Changing an antibody Fv against a YgiT-type zinc finger domain protein

The target was a YgiT-type zinc finger domain protein: MKCMYCQGEMERGTAPFHIDRKSYHLMLDTIPAWVCAQCGEVYFDEAEADTIQQIIRAVDEKTEKMSVSV

The starting antibody Fv, numbered sequentially along each chain, was: VH: QVQLVQSGAEVKKPGASVKVSCKASGYTFTKSGMNWVRQAPRQGLEWMGMIGGGGDSVRYAQKFKDRVTMTRDTSTSTVYMELSSLRSEDTAVYYCARHYNGDGTTRIDYWGQGTLVTVSS VL: DIVMTQTPLSLSVTPGQPASISCRSSESVLERNGFSLLYWYLHKPGQPPQLLIYLVSFQFSGVPDRFSGSGSGTDFTLKISRVEAEDVGVYYCMQISEESITFGGGTKVEIK

All structures and outcomes described here were predicted by computation, and none was measured in an experiment.

The first design combined heavy G102R, heavy T106L and light F35I, and gave a large predicted loss against the starting Fv, which remained the incumbent, the best design so far. Light F35 had rested against target F17, Q53 and I56, while the two heavy residues had only grazed the target. The altered complex could not be modelled reliably. Losing the aromatic ring or crowding a glycine site with arginine might have been responsible, but the effects were not separable.

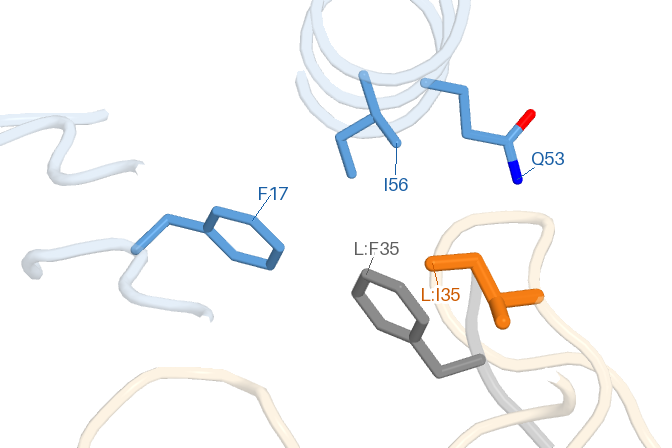
Light F35I beside target F17, Q53 and I56, with the old side chain in gray, the new one in orange and target residues in blue. Throughout, dashed lines are the polar contacts of just the one model drawn; the text counts only contacts that most of the models share.

Heavy N101L alone was predicted to be neutral, and the incumbent stayed. The asparagine had hydrogen-bonded to target E41 and, backbone to backbone, to target V42. Leucine gave up those bonds but packed against target Y5 and E41, and the backbone of heavy G102 now bonded to that glutamate. Light R32 lost contact with target M4. The new interactions apparently balanced the old.

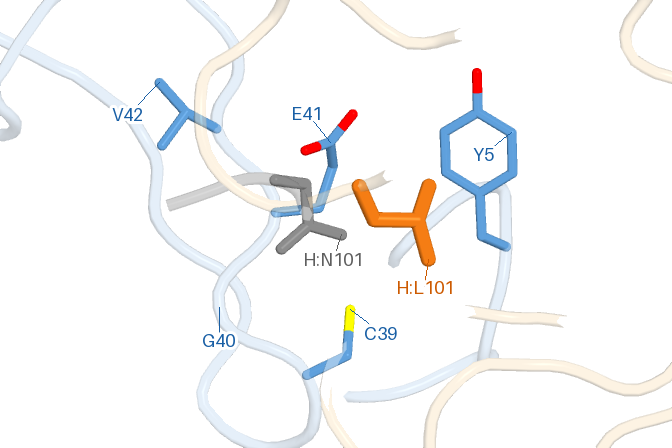
Heavy N101L with target Y5, E41 and V42.

A design carrying heavy G53M, heavy G55M and light R32M was predicted to bind more weakly and was dropped. Heavy M53 gained packing against target C39, but heavy M55, like the glycine before it, only skimmed target Q38. Light M32 kept the arginine's contact with target M4 and lost the one with target Y43. Heavy S57 also lost its hydrogen bond to the backbone of target C6. These losses may have outweighed the added packing.

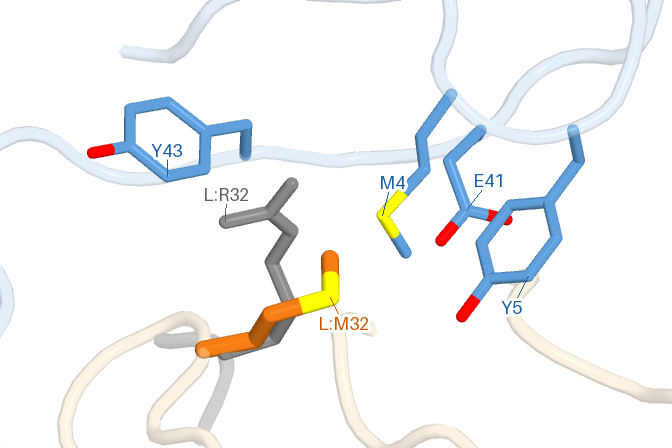
Light R32M with target M4, Y5, E41 and Y43.

Heavy D103Y, light N33Y and light L37W together were expected to reduce affinity sharply, so the incumbent stood. Light N33 had hydrogen-bonded to the backbone of target V42 and F44 while lying against target Y43 and F44. Heavy D103 had touched target P16 and H18, and light L37 had no consistent contact. No dependable structure emerged. An asparagine amide can both donate and accept backbone hydrogen bonds at short reach, a geometry that tyrosine probably could not reproduce.

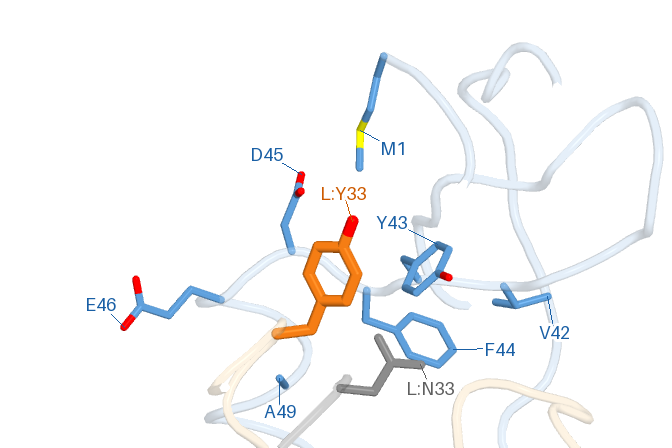
Light N33Y with target V42, Y43 and F44.

The combination of heavy K31L, light N33W and light Q59N was predicted to be strongly deleterious and was set aside. Heavy K31 had only brushed target C39, as light Q59 had target D20 and K22. That left the loss of the light N33 hydrogen bonds as the likeliest cause, though the new binding mode was too uncertain to confirm it.

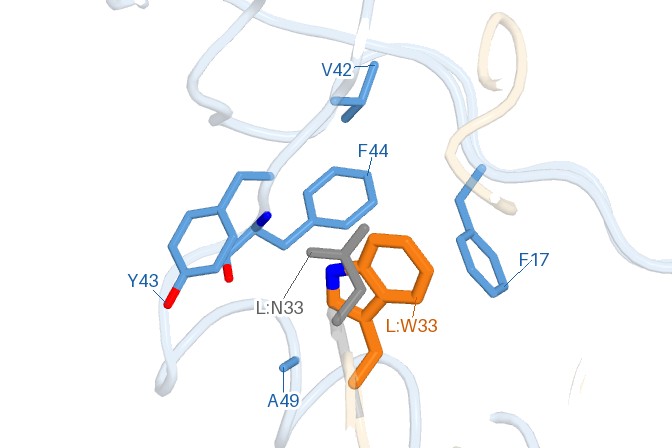
Light N33W near target F17, V42, Y43 and F44.

With heavy G55H, heavy D103P and light N33I, the Fv was predicted to bind much more weakly, and nothing was kept. It could not be placed on the target with confidence. Isoleucine is near asparagine in size but has no side-chain hydrogen-bonding group, suggesting that light position 33 needed polarity as well as fit. Proline might also have distorted heavy CDR3.

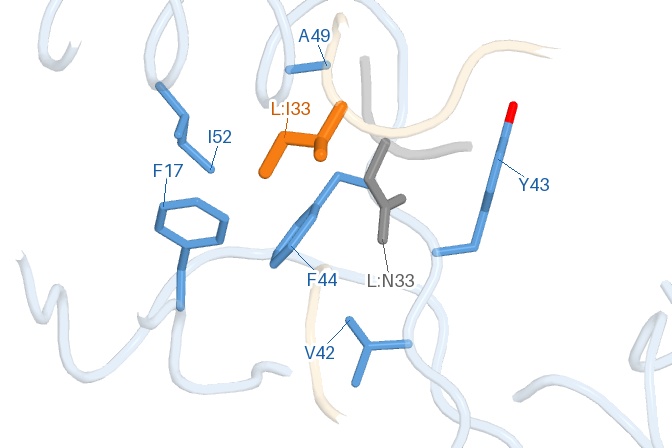
Light N33I near target V42, Y43, F44 and I52.

The single change light F58L brought a predicted gain and became the incumbent. In light CDR2, phenylalanine had packed against target I19 and R21, whereas leucine retained only the latter contact. New hydrogen bonds ran from the backbone of heavy D56 to target Q38 and from that of light N33 to target Q53, although light F35 stopped packing on target Q53. The local contacts did not explain the gain; the smaller side chain may have let the Fv settle differently.

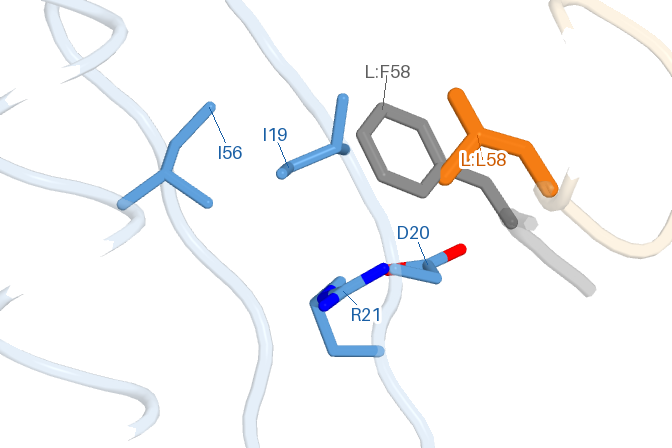
Light F58L with target I19, D20, R21 and I56.

Light I96E, in light CDR3, was expected to leave affinity about unchanged and was not retained. Isoleucine had packed on target Y5; glutamate kept that contact, hydrogen-bonded to the tyrosine and reached target M4. Light R32 gained a salt bridge with target E41, and heavy N101 met target Y5. In apparent exchange, heavy G54 and D56 lost backbone hydrogen bonds to target Q38, and heavy N101 lost its bond to target E41.

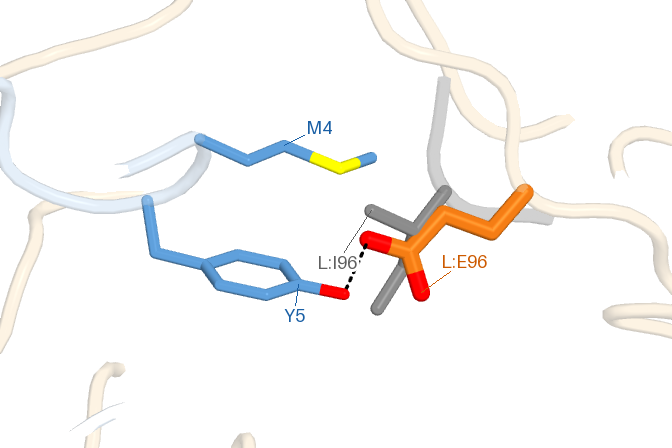
Light I96E beside target M4 and Y5.

Heavy K31S, heavy T105F and light E98M produced a large predicted loss, leaving the incumbent in place. Heavy T105 had lain against target F17 and light E98 against target M4, while heavy K31 was marginal to the interface. A rigid phenyl ring may have been too bulky beside target F17, but without a trustworthy model of the complex no single change could be blamed.

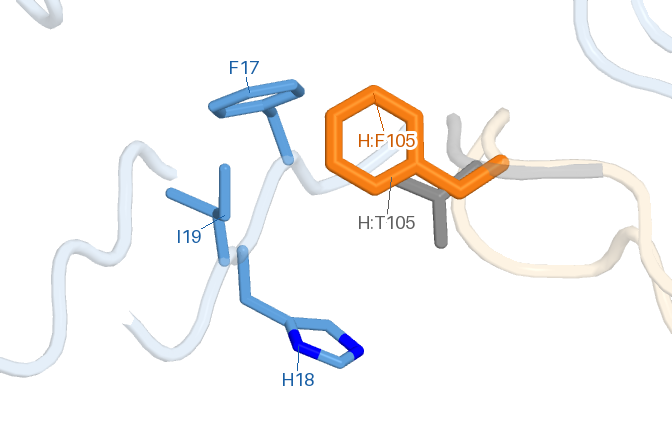
Heavy T105F with target F17, H18 and I19.

Heavy G55F, heavy N101L and heavy T105L were together expected to enhance affinity, and all three joined light F58L in the new incumbent. In heavy CDR2, G55 had offered a backbone hydrogen bond to target Q38, whereas phenylalanine covered target C6, Q38 and C39. In heavy CDR3, L101 again traded hydrogen bonds for packing on target Y5 and E41, and L105 touched target I19 where threonine had touched target F17.

The backbones of heavy G102 and D103 also bonded to target E41, and heavy S57 bonded to the backbone of target Y5. Heavy M50 lost contact with that tyrosine, and heavy G54 and D56 lost their bonds to target Q38. Greater nonpolar burial plausibly helped. Since heavy N101L had been neutral alone, the benefit may have come from the other changes or from the combination.

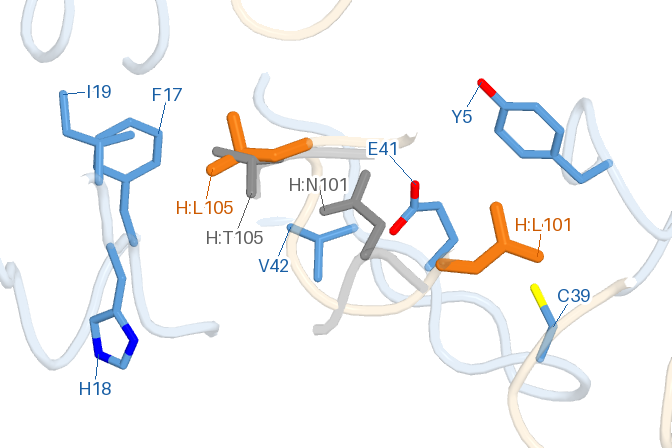
Heavy N101L and T105L with target Y5, F17, I19 and E41.

Light N33Y, light S57M and light S97G were predicted to be highly deleterious as a set and were discarded. The two serines had made only glancing contact, with target R21 and M4 respectively, whereas light N33 had still held the backbone of target V42 and F44. As with every earlier replacement of this asparagine, no reliable complex was obtained, which strengthened the inference that its amide mattered.

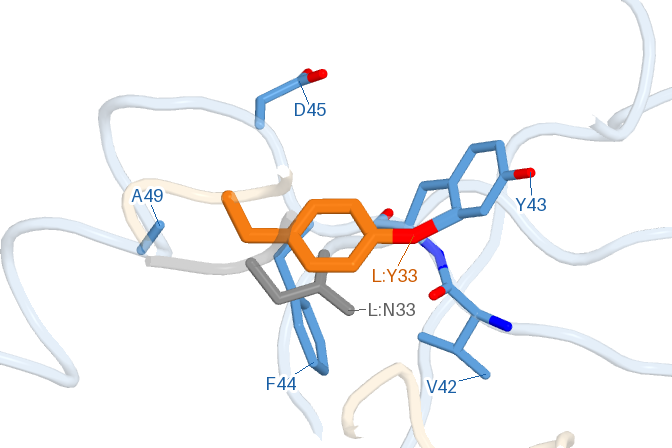
Light N33Y beside target V42, Y43, F44 and D45.

Heavy S57T gave neither a predicted gain nor a loss, so serine stayed. Both side chains packed against target C6, and the hydrogen bond moved from the backbone of target Y5 to that of target C6. The shared hydroxyl seemed sufficient here, with the extra methyl group tolerated but adding little.

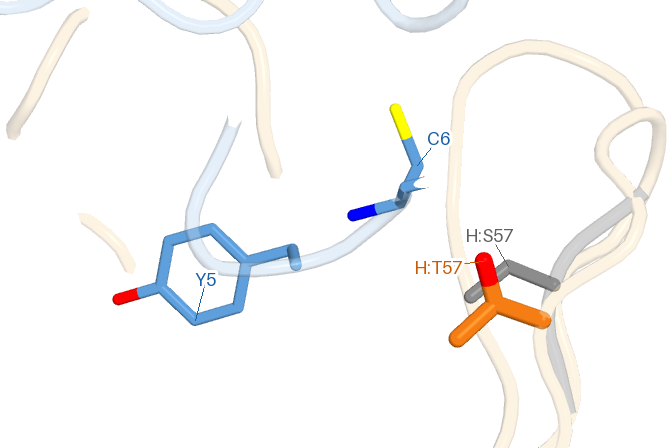
Heavy S57T beside target Y5 and C6.

A design with light R32K, light F60A and light I96E was predicted to bind more tightly and took over as the incumbent. Light R32 had packed on target Y43. Lysine kept that contact, formed a salt bridge with target E41 and hydrogen-bonded to the backbone of target V42. Light E96 packed against target M4 and Y5, which isoleucine had scarcely reached, and bonded to the tyrosine. Light position 60 had no steady contact before or after.

Elsewhere, heavy T106 bonded to target Y5, the backbone of light S57 bonded to target R21, and light F35 packed on target I56. Heavy L101 and L105 lost their packing on target E41 and I19, respectively. A richer polar network around target Y5 and E41 was a plausible explanation, although light I96E alone had been neutral earlier and the lysine was never tested alone.

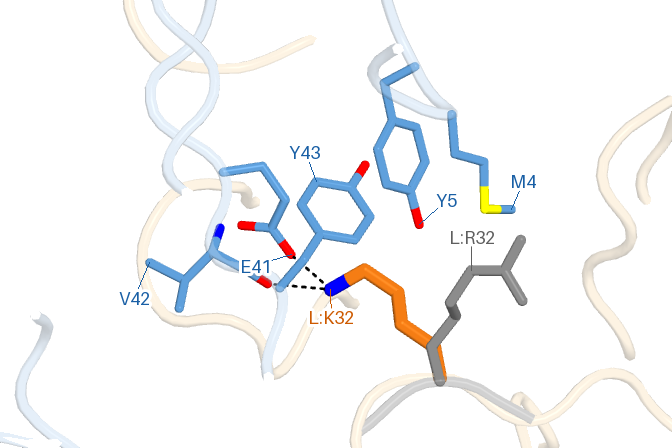
Light R32K with target E41, V42 and Y43.

Introducing heavy S57V, heavy G102R and light S97V was expected to reduce affinity greatly, and the incumbent held. Valine removed the hydroxyl through which heavy S57 had bonded to the backbone of target Y5. Heavy G102 had bonded through its own backbone to target E41, perhaps leaving little room for arginine, while light S97 had only grazed target M4. The new contacts could not be assigned with confidence.

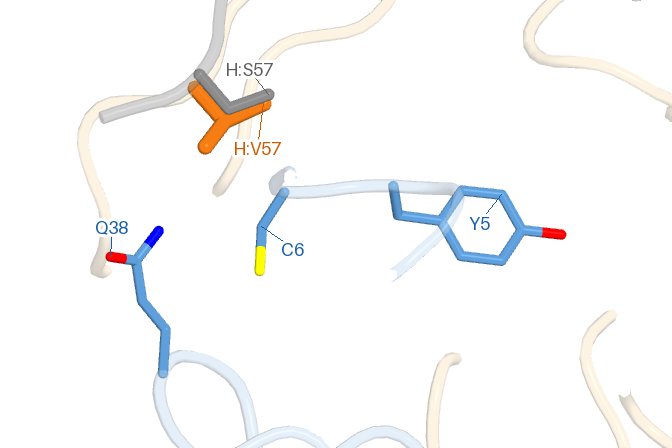
Heavy S57V with target Y5, C6 and Q38.

Heavy K31F, heavy G102S and heavy T106R led to a large predicted loss and were not adopted. Heavy T106 had packed against target Y5 and E41 and bonded to the tyrosine, heavy G102 had bonded to the glutamate, and heavy K31 had been peripheral. The resulting structure was uncertain, but larger side chains may have disrupted the close approach of heavy CDR3.

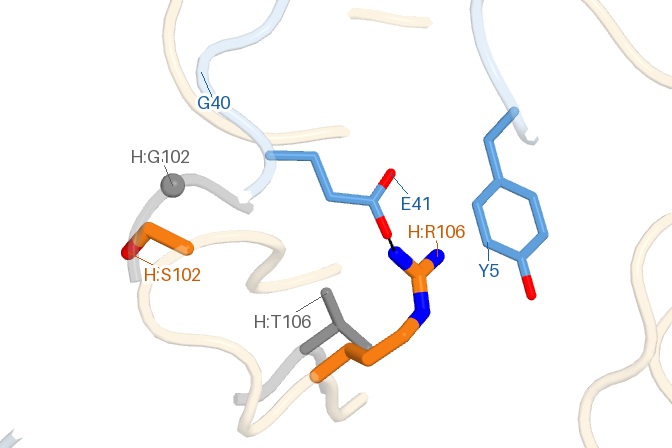
Heavy T106R and G102S with target Y5, G40 and E41.

With heavy L105I, heavy T106R and light K32N, the design was predicted to bind far more weakly and was rejected. Heavy L105 had rested on target F17, heavy T106 had bonded to target Y5, and light K32 had paired with target E41. No convincing arrangement was found. Asparagine lacks lysine's charge and reach, and arginine may have overfilled the threonine site, so either could have contributed, as could isoleucine's different branching.

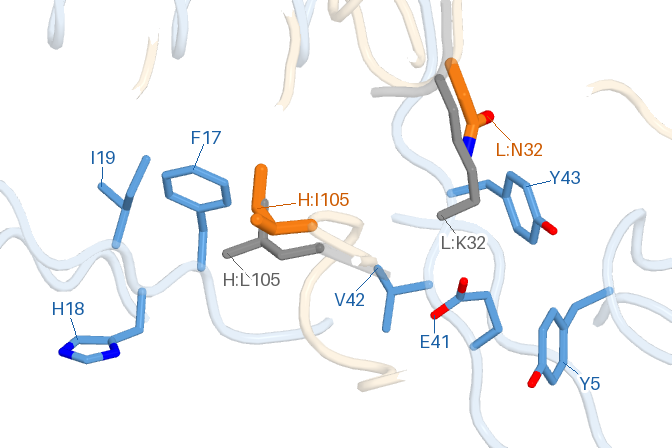
Light K32N and heavy L105I with target F17, E41, V42 and Y43.

The best design overall carried heavy G55F, N101L and T105L with light R32K, F58L, F60A and I96E. Its interface was modelled confidently, and it was predicted to bind much more tightly than the starting Fv.

Its sequence was: VH: QVQLVQSGAEVKKPGASVKVSCKASGYTFTKSGMNWVRQAPRQGLEWMGMIGGGFDSVRYAQKFKDRVTMTRDTSTSTVYMELSSLRSEDTAVYYCARHYLGDGLTRIDYWGQGTLVTVSS VL: DIVMTQTPLSLSVTPGQPASISCRSSESVLEKNGFSLLYWYLHKPGQPPQLLIYLVSLQASGVPDRFSGSGSGTDFTLKISRVEAEDVGVYYCMQESEESITFGGGTKVEIK

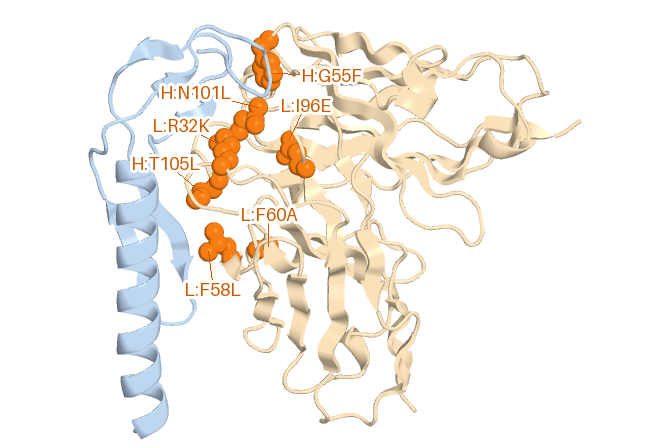
The whole final complex, with the target in pale blue, the binder in pale orange and side chains that differ from the start as orange spheres.

The predictions favored a binder that surrounded target Y5 and E41 with well-placed polar groups. Threonine at heavy 106 and glutamate at light 96 bonded to the tyrosine, while lysine at light 32 and the backbone of heavy 102 to 104 engaged the glutamate. Exposed target backbone was matched by asparagine at light 33 and a small hydroxyl side chain at heavy 57.

Around these bonds, the predictions favored nonpolar side chains of suitable size: phenylalanine at heavy 55 over target C6, Q38 and C39, phenylalanine at light 35 against target F17 and I56, leucines at heavy 101 and 105 on target Y5 and F17, and leucine rather than phenylalanine at light 58 beside target R21. They argued against replacing light N33, adding a side chain at heavy G102 or enlarging heavy T106. Each of those changes recurred in large predicted losses, but always alongside others, so the case against each remained an inference.